Mutating a minibinder against a Xanthomonas TIR domain-containing protein

The target is a TIR domain-containing protein from Xanthomonas.

Target sequence: MTKKRAFISFDYHHDEGAKTMLAGQAKLPDSPFDFKDNSVDEHLTGDWQEKVKRRMDNVDVVIVLCGQHTHTAMGVAAELRIAKEKNKPYFLLAAYSDKTCTKPTSASETDKLYNWTWDNLKILIGGGR

Starting binder sequence: SDEFLEAFLRQDFSESEAEFLRNMYLVRKAIEDGSDYKKAKKKFIKAMRELDPSEQLQIFERLKSVSETAKELAMDYYEEVFQ

In silico complex, binder last:
Amino acid sequence: MTKKRAFISFDYHHDEGAKTMLAGQAKLPDSPFDFKDNSVDEHLTGDWQEKVKRRMDNVDVVIVLCGQHTHTAMGVAAELRIAKEKNKPYFLLAAYSDKTCTKPTSASETDKLYNWTWDNLKILIGGGR
Amino acid sequence: SDEFLEAFLRQDFSESEAEFLRNMYLVRKAIEDGSDYKKAKKKFIKAMRELDPSEQLQIFERLKSVSETAKELAMDYYEEVFQ
């Protein structure tokens, strides 16, 4: 088993381009992860959170793409909180190398924001922190 | 003429960045023509591996600085490579 199934959590209103890039990178033949699921637009309904919990049962890791406004993205905050509650492995990636990226409000001070590089992706998917 | 090509040619992309864009476009052209795109796709995948993921996104942001339409076309072409 060489690929991990990933859920991509991202700010739907600002960072869809970054999510699209990461999803394409998953399709590379030697990619360490497989794109399984991602954030959806309707984060504030009660049914939405139960759907996220079920979707996370089907993934091995949660990748949180952090952009400039992620600290205001309530859906990302909720998705990370759910991942923590379910003891899902997760990591945070800075989507932009030339901009200040922010963490979701559910992140702790010890949750490191990693640069989005091939070397980091391989280590992080493999469980390295 | 193609707004993607105009934006691509107006920007001063490195050789690695240019290979990324060129081969992405060639896959799109082969699909449109109904011809074999495997060679261009292999070259595109090689170019993807030679650029860090964040550098790939920055290419599209640089296209956007010339034209929003060029960036939108580029994202469509990117997704088509993987269909």
């Amino acid at each position: 088993m060489t690929k991990k199934r990933a859920f991509i959590s991202f700010d739907y209103h600002h960072d869809e381009g970054a999510k699209t890039m990461l999803a394409g990178q998953a399709k590379l033949p030697d990619s360490p992860f497989d794109f399984k699921d991602n954030s959806v637009d309707e984060h504030l309904t009660g049914d939405w959170q139960e759907k996220v919990k079920r979707r996370m049962d089907n993934v091995d890791v949660v990748i949180v793409l952090c952009g400039q406004h992620t600290h205001t993205a309530m859906g990302v905050a909720a998705e990370l909180r759910i991942a923590k509650e379910k003891n899902k492995p997760y990591f945070l990636l800075a989507a932009y190398s030339d901009k200040t990226c922010t963490k979701p409000t559910s992140a702790s001070e010890t949750d490191k924001l990693y640069n989005w590089t091939w070397d980091n992706l391989k280590i992080l998917i493999g469980g390295g922190r | 003429s193609d707004e993607f090509l105009e934006a691509f040619l107006r920007q001063d992309f490195s050789e690695s960045e240019a290979e990324f864009l060129r081969n992405m476009y060639l896959v799109r052209k082969a699909i449109e023509d109904g011809s074999d795109y495997k060679k261009a796709k292999k070259k595109f995948i090689k170019a993807m591996r030679e650029l860090d993921p964040s550098e790939q996104l920055q290419i599209f942001e640089r296209l956007k600085s010339v034209s929003e339409t060029a960036k939108e076309l580029a994202m469509d072409y990117y997704e088509e490579v993987f269909q």

All structures and outcomes here are computed predictions, not measurements.

1. Binder P53 touches target Q25, W116, T117 and W118, while binder L57 touches target A18, M21 and Y96. Is predicted binding tighter, looser or the same with P53V+L57R? Much looser. The mutant cannot be placed reliably on the target. Losing proline's rigid ring may disturb the start of helix 4, and the long, charged arginine may fit poorly, but their effects cannot be separated.

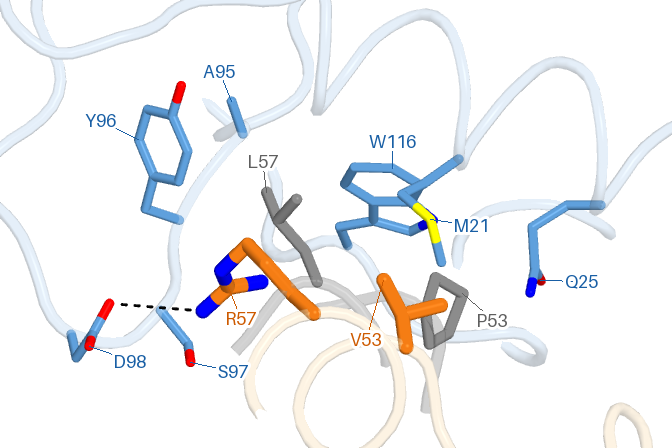
P53V+L57R with target M21, Q25, Y96 and W116; old side chains are gray, new ones orange and target residues blue. Each close-up shows one of several predicted models, with close polar atoms joined by dashes; the description keeps to bonds found in a majority of the models.

2. Binder Y78 lies against target T20, M21 and G24 and hydrogen-bonds to the backbone of M21 and Q25; binder P53 meets target Q25 and W116 to W118. Would you keep P53F+Y78H or drop it? Drop it; predicted binding suffers badly. No dependable complex emerges. Phenylalanine may be too bulky for the proline's site, and histidine too short to reach tyrosine's partners.

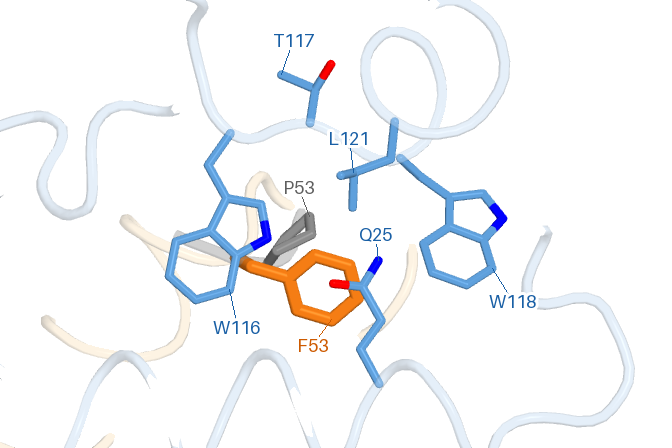
P53F among target Q25, W116, T117, W118 and L121.

3. Binder M48 contacts target Q25 and L28, binder F60 target M21, and binder E79 target T20. Is M48K+F60V+E79Y neutral for binding? No, it is predicted to be very detrimental. The binder's position becomes uncertain. A charge beside target L28 or less cover for target M21 could be responsible, though all three mutations remain suspects.

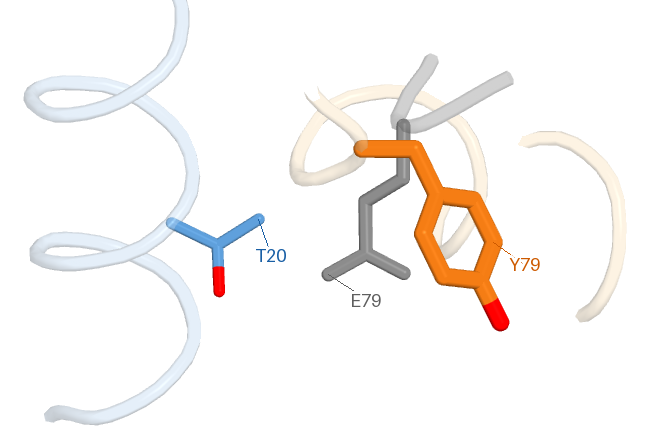
E79Y near target T20, with the mutant laid onto the parent's pose.

4. Next to binder P53, which rests on target Q25 and W116 to W118, binder S54 touches target W116 and shares a backbone-to-backbone hydrogen bond with it. Is P53A+S54V likely to make the binder stickier? No, it is predicted to be far less sticky. No convincing binding mode is found. Alanine lacks proline's rigidity, and branched valine may hinder the close approach of the backbones.

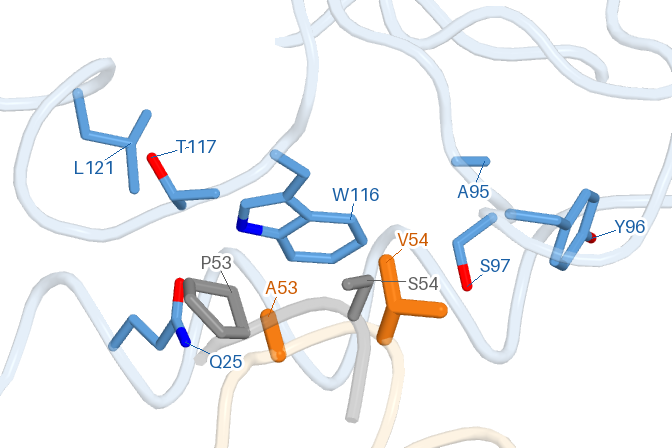
P53A+S54V with target Q25, A95, W116 and T117.

5. In helix 5, binder E79 touches target T20, and binder F82 covers target G24 and K27. What is your verdict on E79D+F82A: tighter, looser or the same? Far looser, by prediction. The complex is too uncertain to show new contacts. Both side chains shrink, and removing the ring plausibly uncovers the flat surface that glycine leaves on the target helix.

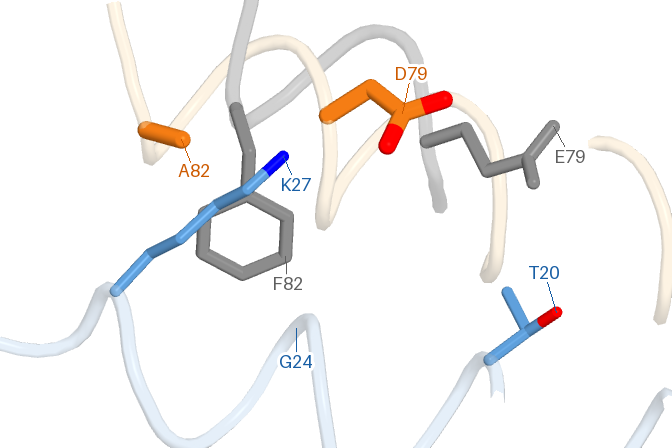
E79D+F82A beside target T20, G24 and K27.

6. Binder R49 forms a salt bridge with target D30, and the backbone of binder L51 hydrogen-bonds to target W118. Should R49L+L51V be kept or dropped? Dropped; modelled binding suffers greatly. L49 leans on target L28 and W118, while V51 only grazes W118. Contacts gained elsewhere, with target D98, M21 and T20, apparently cannot repay the lost salt bridge and hydrogen bond.

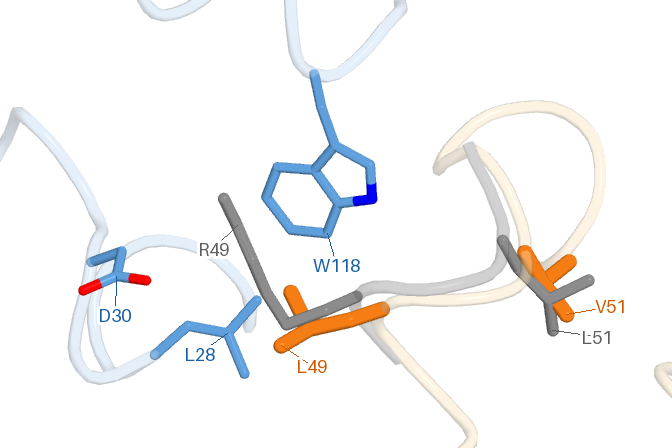
R49L+L51V with target L28, D30 and W118.

7. Binder K39 has no lasting target contact, binder I45 touches target L28, and binder D52 touches target T117. Is K39L+I45Y+D52Q a neutral change? No, it is predicted to be beneficial, and this mutant becomes the parent sequence. Y45 spans target L28 and P29, Q52 hydrogen-bonds to the backbone of target W118, and L39 stays out of contact. Binder P53 gains a backbone hydrogen bond to target Q25, while target M21 gains binder M75 as a neighbor and loses binder Q56. The broader ring and added bonds probably help, but no single mutation can claim the gain.

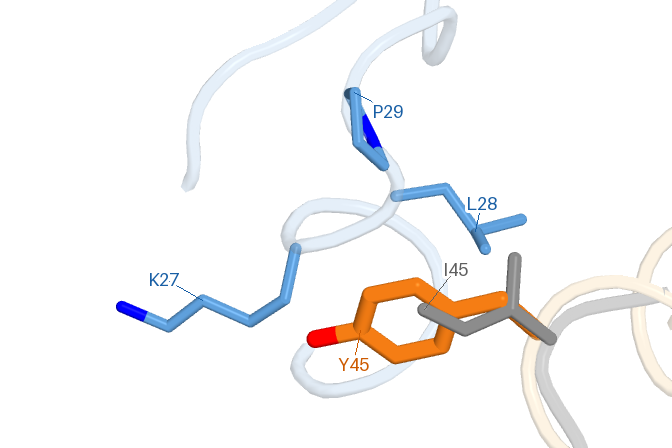
I45Y beside target K27, L28 and P29.

8. Binder A40 sits in helix 3 without a stable target partner; binder S54 touches target W116 and bonds to its backbone. Is A40P+S54G likely to give a stickier binder? Yes, it is predicted to be stickier, and both mutations join the parent sequence. G54 retains the backbone bond, and binder P53 now reaches target L121. Glycine may let the chains settle closer. P40 makes no regular contact, though a proline could contribute by reshaping its helix.

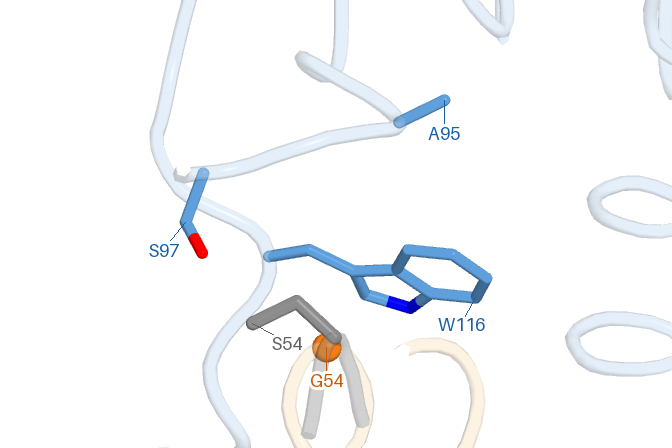
S54G with target A95, S97 and W116.

9. Binder M48 touches target Q25 and L28, and its backbone bonds to W118. Binder M75 meets target G17, T20 and M21, and binder F82 target G24 and K27. Does M48S+M75S+F82H bind more tightly, more loosely or the same? Much more loosely, in the prediction. The binder shifts: S48 retains only target L28, S75 and H82 disengage, and hydrogen bonds from binder Q52 and Q58 disappear. Smaller, more polar side chains probably cannot replace these nonpolar supports.

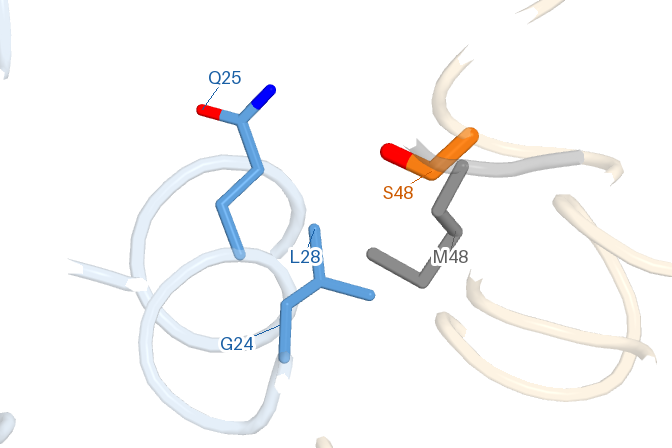
M48S near target G24, Q25 and L28.

10. Binder Y45 covers target L28 and P29, binder L57 target A18, M21, Y96 and W116, and binder F82 target G24 and K27. Would you keep Y45Q+L57F+F82H? Drop it; computed binding falls sharply. The mutant has no trustworthy placement. More polar residues at both edges of the interface may weaken it, and the added bulk at its center could also matter.

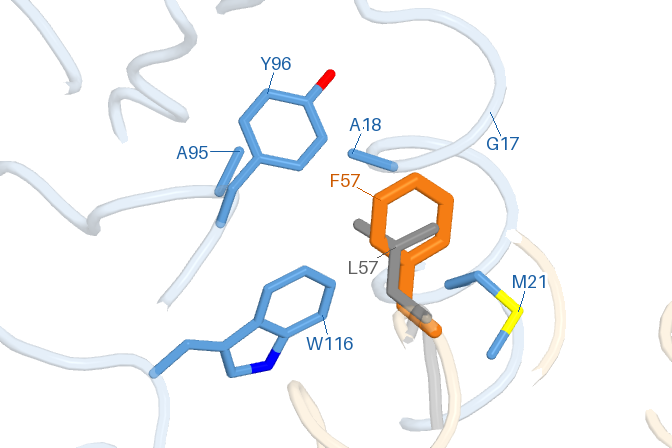
L57F among target A18, M21, Y96 and W116.

11. Binder Q56 hydrogen-bonds to target Q25, and binder Y45 rests against target L28 and P29. Is Y45L+Q56R neutral as far as binding goes? No, it is expected to be strongly detrimental. The prediction settles on no clear arrangement. Leucine offers less surface than tyrosine, and arginine may be too long to reproduce glutamine's bond.

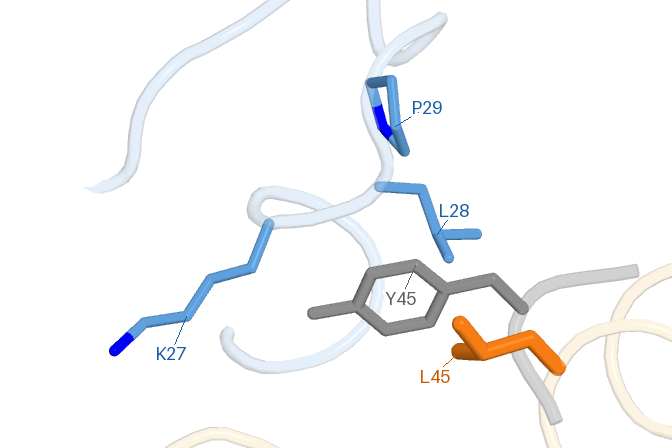
Y45L next to target K27, L28 and P29.

12. Binder L57 meets target A18, M21, Y96 and W116; binder Y78 covers target T20, M21 and G24 and bonds to that helix's backbone. Is L57F+Y78D likely to increase stickiness? No, predicted stickiness drops steeply. F57 keeps leucine's partners and adds target G17, but D78 loses contact, and binder R49 and M75 shed some contacts too. Swapping a large ring for a short, charged aspartate seems the likelier cause, although L57F is not cleared.

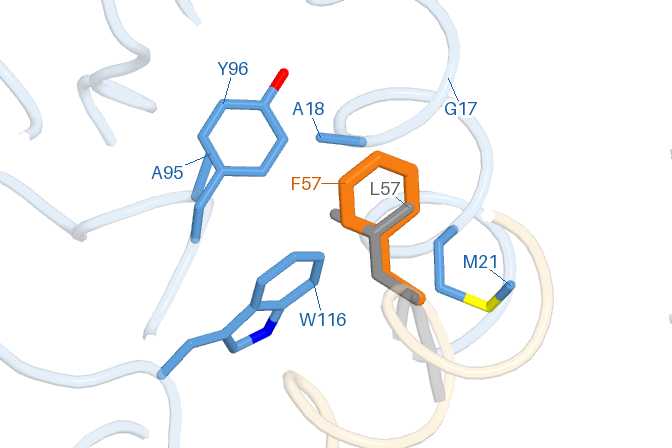
L57F with target G17, A18, M21, Y96 and W116.

13. Binder Q56 bonds to target Q25, binder L57 sits among target A18, M21, Y96 and W116, and binder F82 meets target G24 and K27. Is the verdict on Q56M+L57V+F82M tighter, looser or the same? Predicted binding is far looser. V57 and M82 keep the same partners, and M56 touches target M21 and Q25 without the hydrogen bond. Binder R49, P53 and M75 lose touch with target L28, L121 and M21, respectively. The missing bond and a less snug fit may explain the decline.

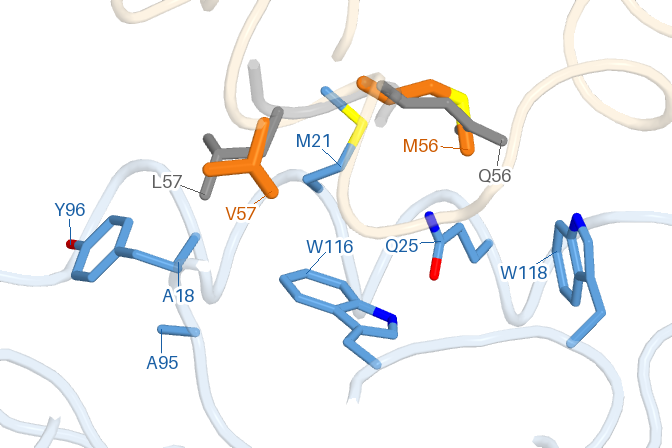
Q56M+L57V among target A18, M21, Q25, Y96 and W116.

14. Binder P53 nestles against target W116, T117, W118 and L121, its backbone bonding to Q25, and binder E61 forms a salt bridge with target K99. Do you keep or drop P53Y+E61A? Drop it; expected binding suffers severely. No credible bound structure results. Tyrosine probably overfills the proline's niche, while alanine cannot pair with a charge.

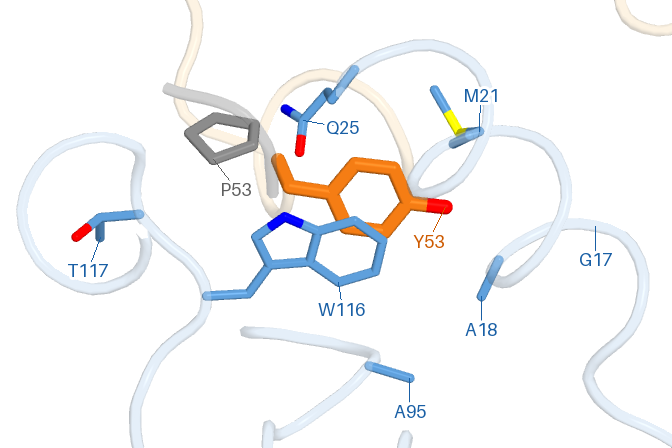
P53Y with target M21, Q25, W116 and T117.

15. Binder R49 touches target L28 and pairs with D30, while binder F82 lies over target G24 and K27. Is R49F+F82K neutral? No, the predicted effect is highly detrimental. Where the binder sits is left unresolved. Phenylalanine cannot make the salt bridge, and lysine would bring a positive charge near target K27, so either could hurt.

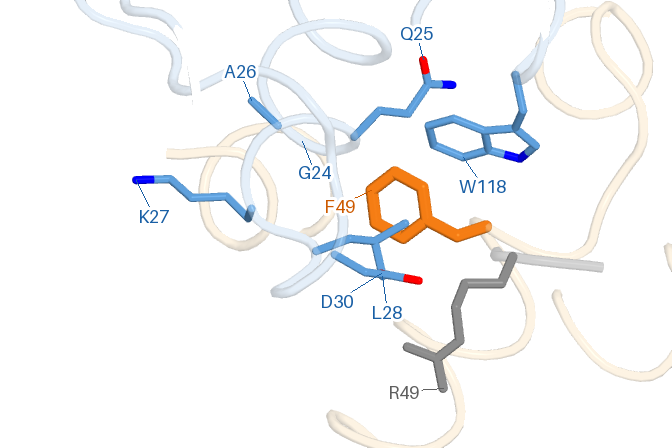
R49F near target L28, D30 and W118, with the mutant laid onto the parent's pose.

16. Binder Q58 hydrogen-bonds to target D98, and binder E79 contacts target T20. Is Q58R+E79Q likely to make the binder stickier? No, predicted binding is about unchanged, and the parent sequence stays. R58 forms a salt bridge with target D98, Q79 still touches target T20, and binder M75 loses target G17. Trading one polar interaction for another may gain little when water competes for both.

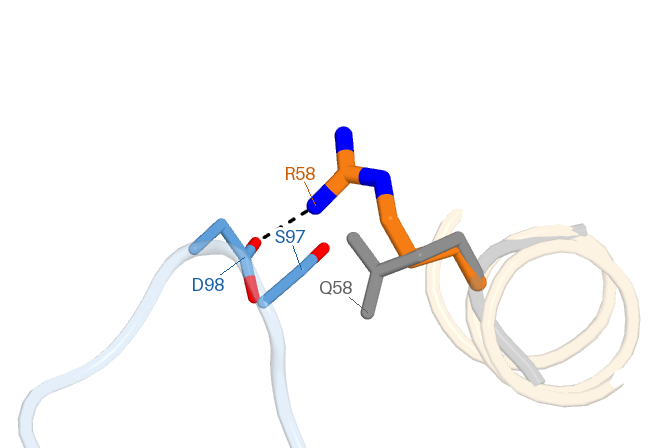
Q58R beside target S97 and D98.

17. Binder L57 touches target A18, M21, Y96 and W116; binder Y78 touches target T20, M21 and G24 and bonds to the backbone of M21 and Q25. Does L57N+Y78W give tighter, looser or the same binding? Tighter, by prediction, so this becomes the parent sequence. N57 gives up target Y96, keeps the other partners and hydrogen-bonds to the backbone of target A95. W78 covers target T20, M21, G24 and Q25 and bonds to the T20 backbone, while binder R49 adds contact with target D30. Both new side chains combine close contact with a satisfied polar group, a plausible reason for their joint gain.

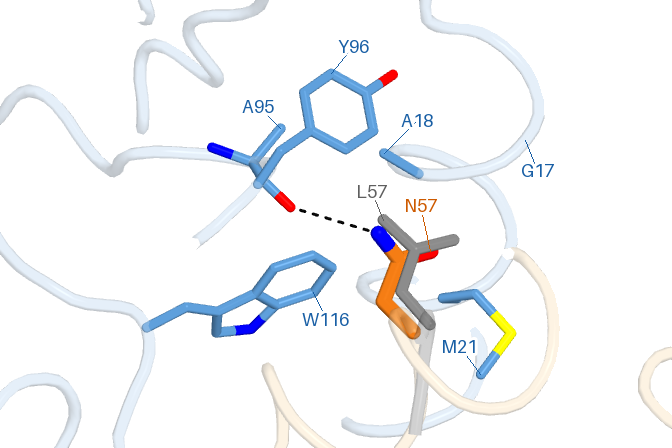
L57N among target A18, M21, A95, Y96 and W116.

18. Binder L51 bonds through its backbone to target W118, and binder K71 has no persistent target contact. Would you keep L51V+K71Y or drop it? Either way; predicted binding hardly shifts, and the parent sequence is retained. V51 preserves the bond, and Y71 merely brushes target G17. The tolerance of valine here suggests that R49L drives the loss in mutant 6, although the parent sequences differ.

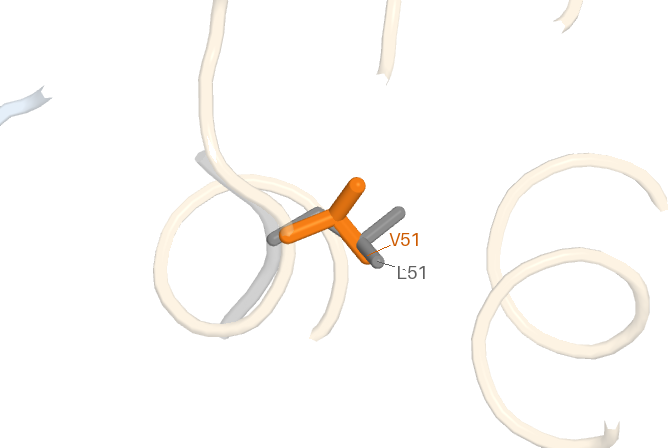
L51V, with no target residue close enough to be drawn.

The best design is mutant 17, which carries K39L+A40P+I45Y+D52Q+S54G+L57N+Y78W. Its interface is modelled with confidence, and its predicted binding is far better than that of the starting binder.

Final binder sequence: SDEFLEAFLRQDFSESEAEFLRNMYLVRKAIEDGSDYKLPKKKFYKAMRELQPGEQNQIFERLKSVSETAKELAMDYWEEVFQ

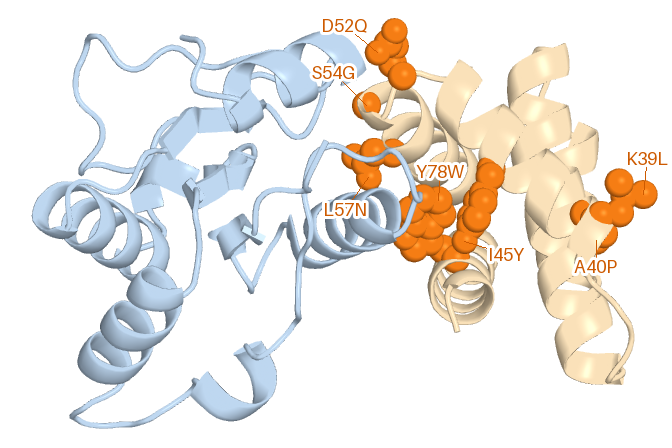
The whole final complex, with the target pale blue, the binder pale orange and side chains that differ from the start as orange spheres.

The predictions favor large, mostly nonpolar side chains along the target stretch from G17 to P29: aromatic rings at binder positions 45, 60, 78 and 82, and methionines at 48 and 75. Near target W116 to W118, they favor a compact start to helix 4, with binder P53 followed by G54 and preceded by a hydrogen-bonding Q52.

They also favor polar groups with specific partners: binder R49 with target D30, binder Q56 with target Q25, binder N57 with the backbone of target A95, and possibly binder E61 with target K99. Binder positions 51, 58, 71 and 79 appear to tolerate some change without benefit.

The predictions argue against replacing binder P53, removing the polar groups at 49 or 56, or putting small or charged residues at 78 and 82. Because every mutant combines mutations, these preferences for individual positions remain inferences.